# Reviewing a nanobody against an acyl carrier protein

The target was an acyl carrier protein from Actinomycetes, with this sequence: MPSPPSPDEFLTVLEDAYEAAKRIRRTIRMEDDIARGLGIDSLDAMELLLVLEQTYGAALIDAPAIADVETVGDLYDLLVPLTGPSP

Its site was mostly helical, a hydrophobic patch bordered by acidic side chains. All structures and outcomes here were computed, and none was measured at the bench.

The starting nanobody (VHH) was: EVQLVESGGGLVQPGGSLTLSCAASGFTFRDYAMAWYRQAPGKKRELVAGINPDGSTRYMDSVKGRFTISRDNAKNSVYLQMNSLRAEDTAVYYCATLGIVEEGGRNRIESLWGQGTLVTVSS

Backbone model:
């Protein structure tokens, strides 16, 4: 049964995925803009979201609220409710 | 209507080849990165290959050298040539796109997935 991650756990998973995709280690913060602030293209975004889905058992890419995500914190806020029992 | 439709799946022997096709409609295909994902029963969905609008490509390590992704913007299609197939490649393969779209002065993330096409690699 998946459980929601702490903010620190979430950021660590995301930082590891970012490093794997971009070959650059960087600190990621909740206020960072995903599209502009992290310097990622659409394939990078697909990869990062997939890692989060697989790690936490959440359907992020298909969630309607994904369209409203701008920052890393927005993504975390979307993720937390999705890590519970699936509807 | 906005659609992605996969085709070309089937049963193939180990070492064989298949070409998957994905036809897109209802959106400006040339502006979007396209990807193939796969999911085997009881396994996690994984990104197999992706191709950007500029033609640059990305592959998961286990398929590098065996699979080739390509796109044809005139036909609104993306392809996955699969060679040297192994039993571990057995999965439902999905064509997908995830775009960052500017709308009304803000960025939006949009996703679109096909229905999937089954590839079975078995003797």
């Amino acid at each position: 049964m998946p459980s929601p991650p702490s903010p620190d756990e979430f950021l660590t998973v995301l930082e590891d995925a970012y490093e794997a995709a971009k070959r650059i280690r960087r600190t990621i913060r909740m206020e960072d803009d995903i599209a502009r602030g992290l310097g990622i293209d659409s394939l990078d975004a697909m990869e990062l979201l997939l890692v989060l889905e697989q790690t936490y058992g959440a359907a992020l890419i298909d969630a309607p609220a994904i369209a409203d995500v701008e920052t890393v914190g927005d993504l975390y806020d979307l993720l937390v409710p999705l890590t519970g029992p699936s509807p | 209507e906005v659609q992605l439709v996969e085709s070309g799946g089937g049963l193939v022997q180990p070492g064989g080849s298949l070409t998957l096709s994905c036809a897109a409609s209802g959106f400006t295909f040339r502006d979007y990165a396209m990807a193939w994902y796969r999911q085997a029963p009881g396994k996690k969905r994984e990104l197999v290959a992706g191709i950007n609008p500029d033609g640059s490509t990305r592959y998961m390590d286990s398929v590098k050298g065996r699979f080739t992704i390509s796109r044809d913007n005139a036909k609104n299609s993306v392809y996955l040539q699969m060679n040297s197939l192994r039993a571990e490649d057995t999965a439902v393969y999905y064509c997908a796109t995830l775009g960052i779209v500017e709308e009304g002065g803000r960025n939006r993330i949009e996703s679109l997935w096909g229905q999937g096409t089954l590839v079975t690699v078995s003797s």

Both chains are numbered sequentially, without an antibody scheme. Initially, binder A35, Y37 and L98 surrounded target M46, while binder R58 and R106 paired with separate acidic clusters. Each mutant was built on the best design so far, the baseline.

## Mutant 1

The predicted effect of N52→Y, L98→R and S111→L was negative. In the baseline, binder N52 lay against target L43, L98 against target A45 and M46, and S111 hydrogen-bonded to target I61's backbone. The mutant could not be placed reliably. Burying arginine's charge may have hurt, but no change was isolated.

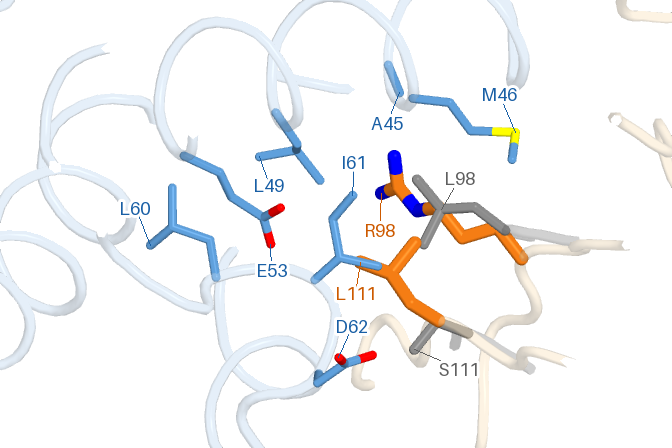
L98→R and S111→L overlaid on the baseline pose near target A45, M46 and I61, with old side chains gray, new ones orange and target residues blue. In every panel, a dashed line is a polar contact in that particular model; only those that persist from model to model count as bonds in the text.

## Mutant 2

S111→G was predicted to stabilize the complex greatly and was carried forward. This CDR3 position gave up its hydrogen bond and only grazed target I61 and D62. Elsewhere, binder Y37, L98 and W113 gained packing on target E47, S42 and L50, respectively, although binder R58 lost its salt bridge to target E47. Removing the side chain probably let its neighbours settle better.

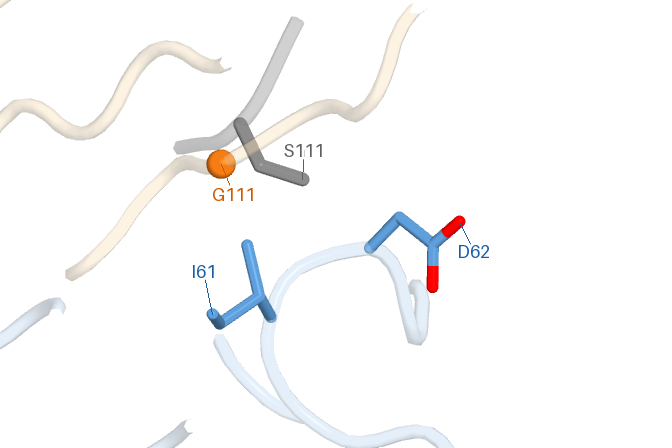
S111→G beside target I61 and D62.

## Mutant 3

P53→S with N107→I left predicted affinity about the same, and the baseline stood. Binder position 53 made no lasting contact either way. Isoleucine kept asparagine's contact with target A35 and added target R36, without evident benefit.

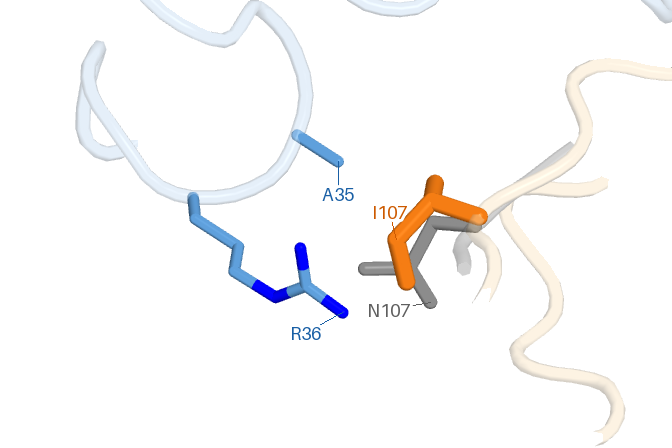
N107→I beside target A35 and R36.

## Mutant 4

With L98→I and R106→K, predicted affinity was far lower. Binder L98 had rested on target S42 and M46, and R106 had formed a salt bridge with target E70. No dependable pose emerged, so a poor fit of isoleucine's branched shape was only a possibility.

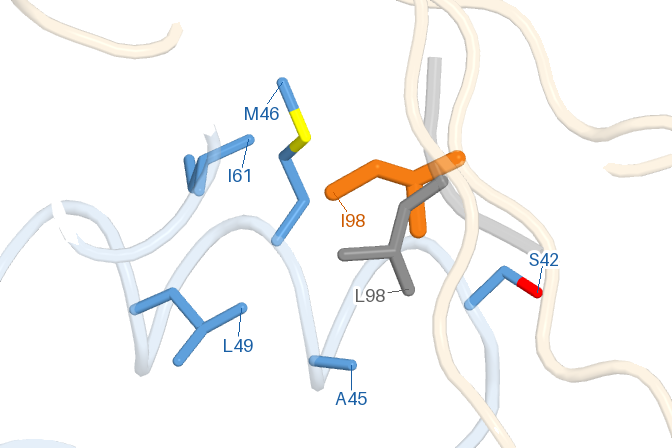
L98→I near target S42, A45 and M46.

## Mutant 5

I100→F had an essentially neutral predicted effect and was not kept. Isoleucine had skimmed target A35 and S42, whereas the ring packed on both and on target I40, D41 and A45. Broader contact alone brought no advantage.

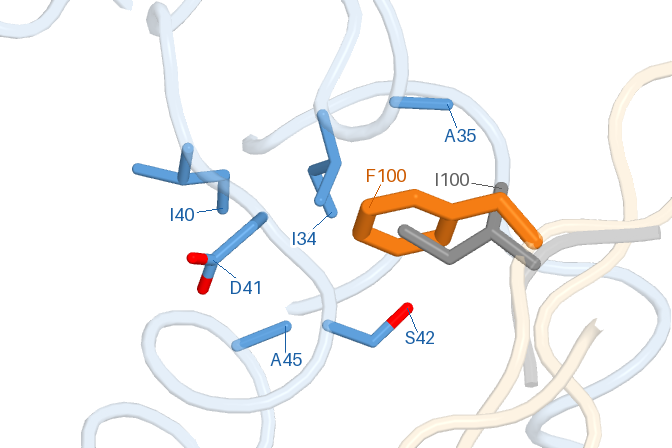
I100→F among target A35, I40, D41, S42 and A45.

## Mutant 6

R58→K and G105→D were predicted to destabilize the complex severely. Binder R58 had bridged target D41 and D44; lysine paired with target D44 and E47 instead. Binder D105 hydrogen-bonded through the backbone to target R36, which glycine had hardly reached, but the packing gained in mutant 2 disappeared. Arginine's broad charged group may have held the binder better, though either change could have been responsible.

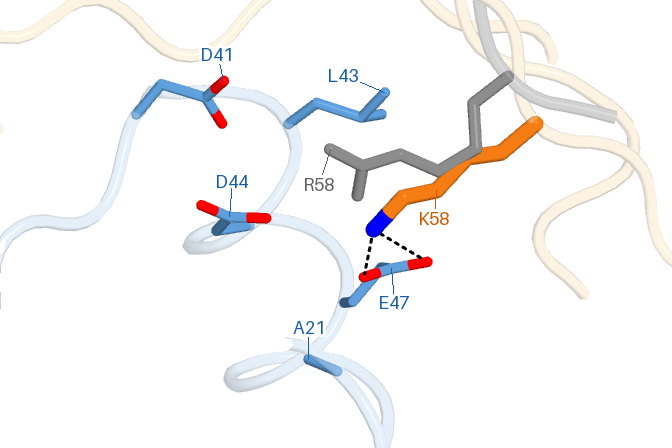
R58→K near target D41, L43, D44 and E47.

## Mutant 7

Predicted affinity hardly moved with I109→M, so isoleucine stayed. Methionine preserved the packing on target I66 and the backbone hydrogen bond with target A67, and also reached target I34 and V69. This patch apparently had room for a longer hydrophobic chain.

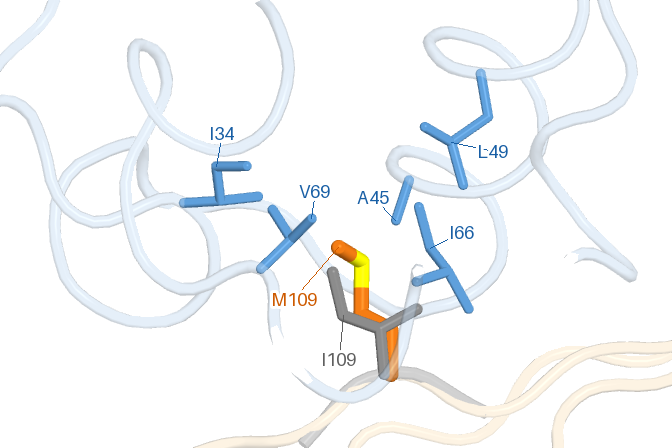
I109→M near target I34, I66 and V69.

## Mutant 8

N52→E, N107→I and E110→H together had a positive predicted effect, and all entered the baseline. Binder position 52 still packed on target L43 but traded a hydrogen bond to target D41 for one to L43's backbone, despite bringing a negative charge near D41. Binder I107 retained contact with target A35, and H110 brushed target A67, where glutamate had made no steady contact. The new hydrogen bond or the loss of an acid from CDR3 might have helped; neither was tested alone.

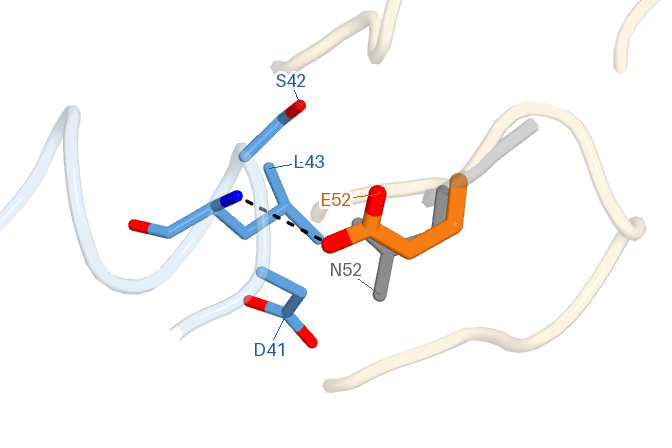
N52→E beside target D41, S42 and L43.

## Mutant 9

G50→L with G111→W gave much lower predicted affinity. Binder G50 had lightly touched target L43, and G111 target I61 and D62. The mutant had no trustworthy pose, suggesting that one or both glycines occupied spaces too tight for bulk.

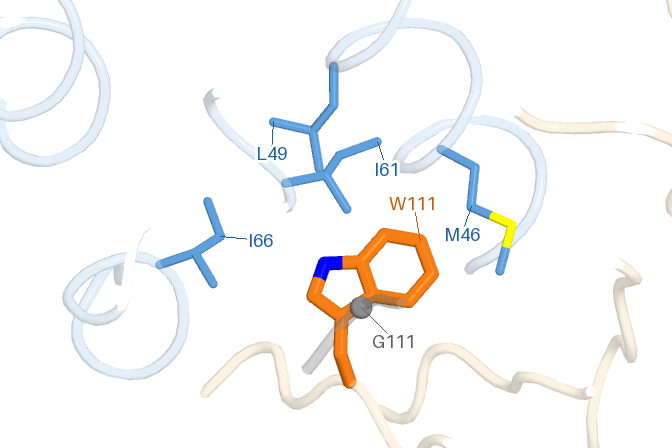
G111→W near target M46, L49, I61 and I66.

## Mutant 10

The predicted effect of G50→L, R108→Q and I109→E was strongly negative. Binder R108 had bonded to target A67's backbone and paired with target D68, while I109 covered target I66. Placement was again uncertain. Plausible causes included a lost charge pair, an acid on a hydrophobic patch, and crowding near target L43.

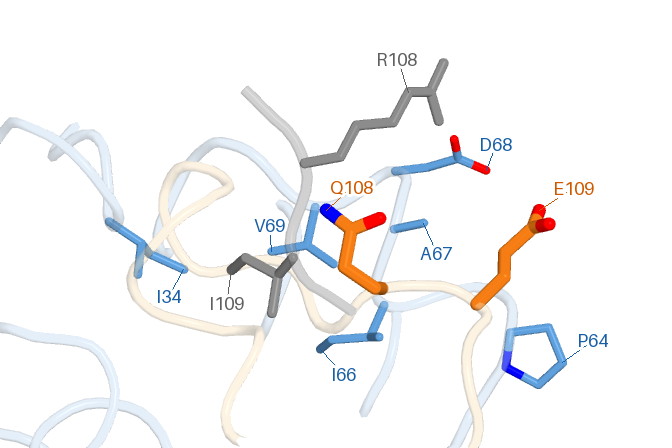
R108→Q and I109→E overlaid on the baseline pose near target I66, A67 and D68.

## Mutant 11

H110→Y made no appreciable difference to predicted affinity and was set aside. Tyrosine packed on target A67, which histidine had only brushed, but alanine's small surface presumably offered little to gain.

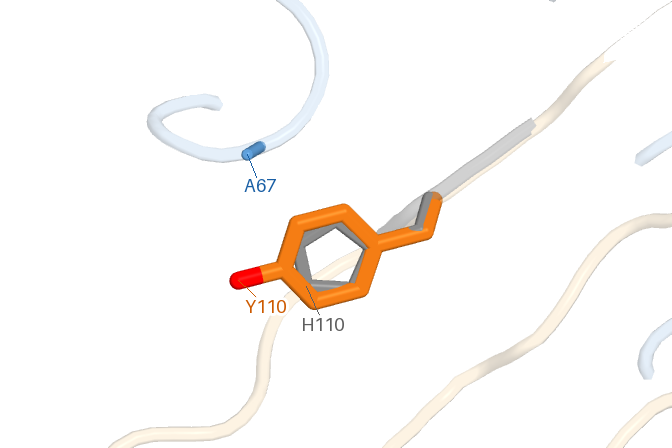
H110→Y beside target A67.

## Mutant 12

I51→L and R106→A were predicted neither to stabilize nor to destabilize the complex, and the baseline remained. Binder position 51 stayed at the fringe of target L43. Alanine lost arginine's salt bridge to target E70, suggesting that this pair was dispensable, although packing gained elsewhere may have compensated.

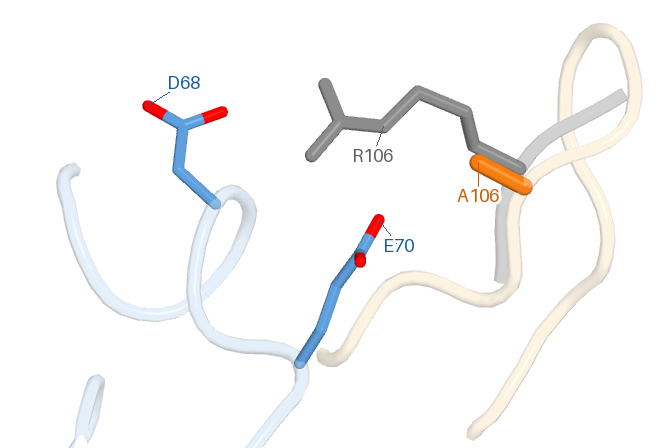
R106→A near target D68 and E70.

## Mutant 13

Predicted affinity fell sharply with A33→I and T97→I. Binder A33 had sat against target L43, and T97 at the edge of target M46 and I61. No reliable arrangement was found, possibly because larger side chains crowded the centre of the interface.

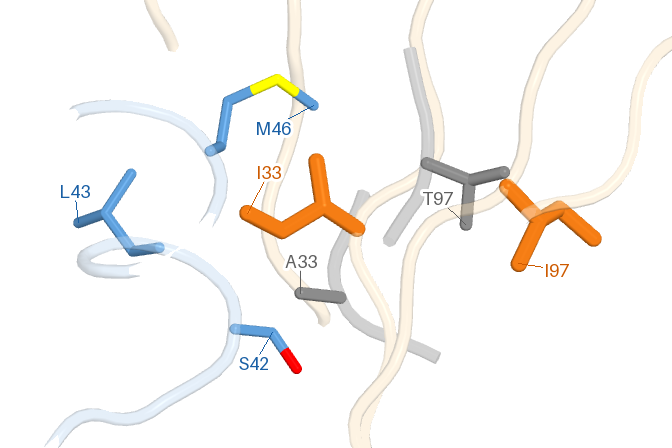
A33→I and T97→I near target S42, L43 and M46.

## Mutant 14

Predicted affinity was higher with D31→L and V101→L, and both were carried forward. Neither binder position touched the target steadily, before or after. Binder I107 gained contact with target R36, while binder A96 lost contact with target M46. These contacts did not explain the improvement.

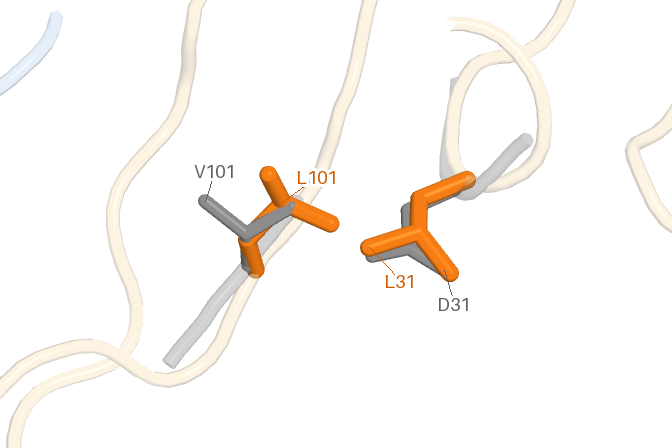
D31→L and V101→L, with no target residue close enough to draw.

## Mutant 15

R58→K, R106→H and I109→V had a large negative predicted effect. Lysine kept the salt bridges to target D41 and D44, while histidine lost the one to target E70. Valine touched target I61, giving up both target I66 and the backbone bond with target A67. Since alanine had been tolerated at binder position 106, the changes at 109 and 58 were likelier causes.

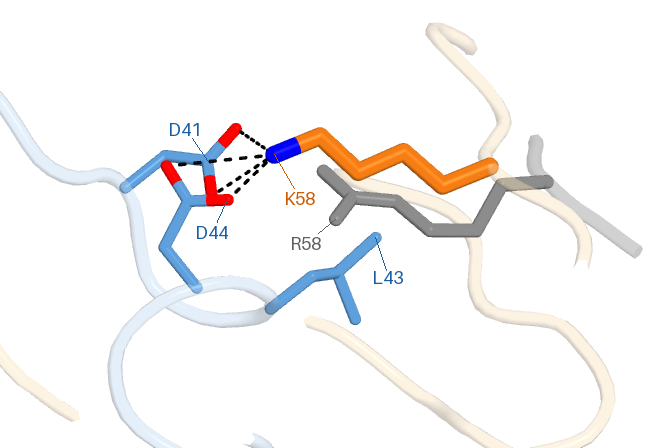
R58→K beside target D41, L43 and D44.

## Mutant 16

L98→G with L112→V was predicted to destabilize the complex greatly. Glycine scarcely reached target S42 and M46, where leucine had packed, and valine lost a faint contact with target I61 and D62. The binder shifted, and its Y37 let go of target E47. A cavity left by binder L98 seemed the most likely explanation.

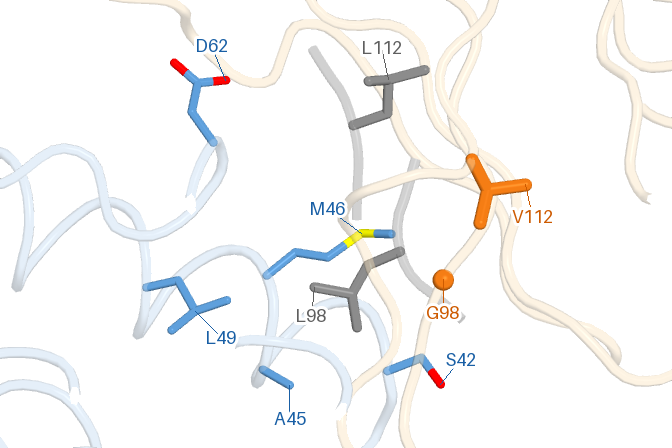
L98→G and L112→V near target S42, M46 and D62.

## Mutant 17

L112→R was roughly neutral for predicted affinity and was not adopted. Like leucine, arginine only skirted target I61 and D62, forming no salt bridge despite the nearby acid. A new hydrogen bond from binder W113 to target E53 brought no net gain.

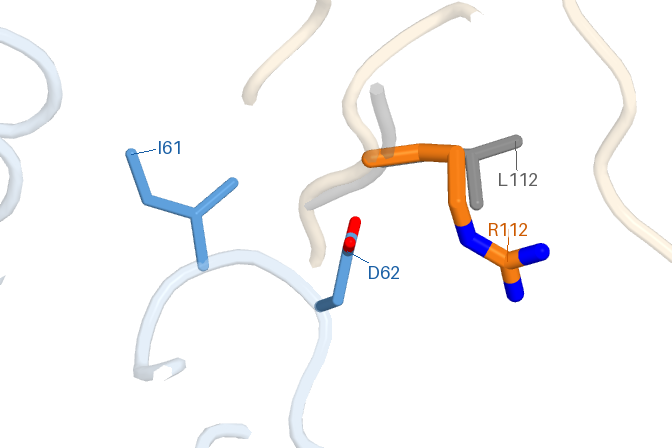
L112→R beside target I61 and D62.

## Mutant 18

I100→Y lowered predicted affinity. Tyrosine extended isoleucine's contact with target S42 to target A35, D41 and A45. However, binder A35 lost its packing on target M46, and binder I109 its backbone bond with target A67. As phenylalanine had been tolerated on an earlier baseline, the added hydroxyl may have been the difficulty.

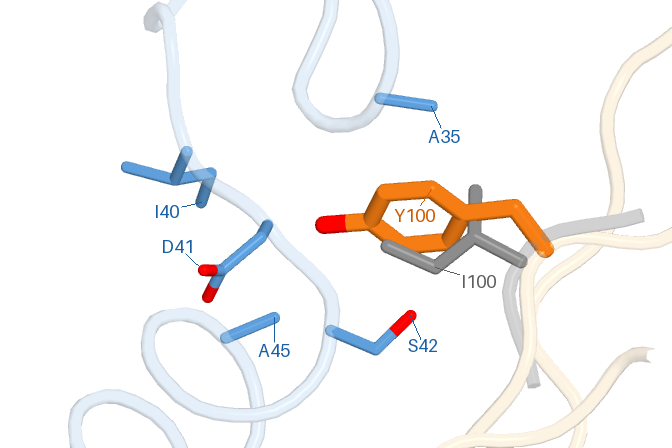
I100→Y among target A35, D41, S42 and A45.

## The best design and what the target wants

The best design was mutant 14, which carried D31→L, N52→E, V101→L, N107→I, E110→H and S111→G. Its predicted affinity was far higher than the starting design's, and its interface was modelled with confidence.

Final sequence: EVQLVESGGGLVQPGGSLTLSCAASGFTFRLYAMAWYRQAPGKKRELVAGIEPDGSTRYMDSVKGRFTISRDNAKNSVYLQMNSLRAEDTAVYYCATLGILEEGGRIRIHGLWGQGTLVTVSS

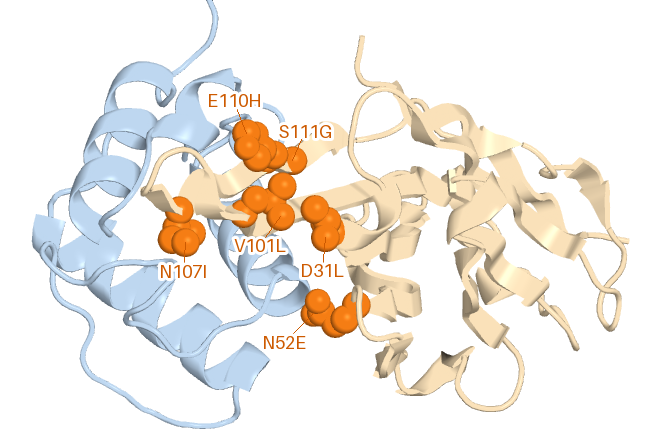
The whole final complex, with the target pale blue, the binder pale orange and side chains that differ from the start as orange spheres.

The predictions favored a close hydrophobic fit over target L43, M46, L50 and I61, supplied by small binder A33 and A35, leucine at 98, and aromatic Y37 and W113. Binder position 109 suited isoleucine or methionine, covering target I66 while its backbone bonded to target A67. At the acidic rim, the favored design had arginine at 58 for target D41 and D44 and at 108 for target D68, while binder R106 appeared optional. Glycine at binder position 111 was the only gain traced to a single change.

The predictions argued against tyrosine at binder position 100. Less certainly, because these changes came in combinations, they also argued against replacing binder L98 or R58, shortening or charging position 109, and adding bulk at positions 33, 50, 97 or 111.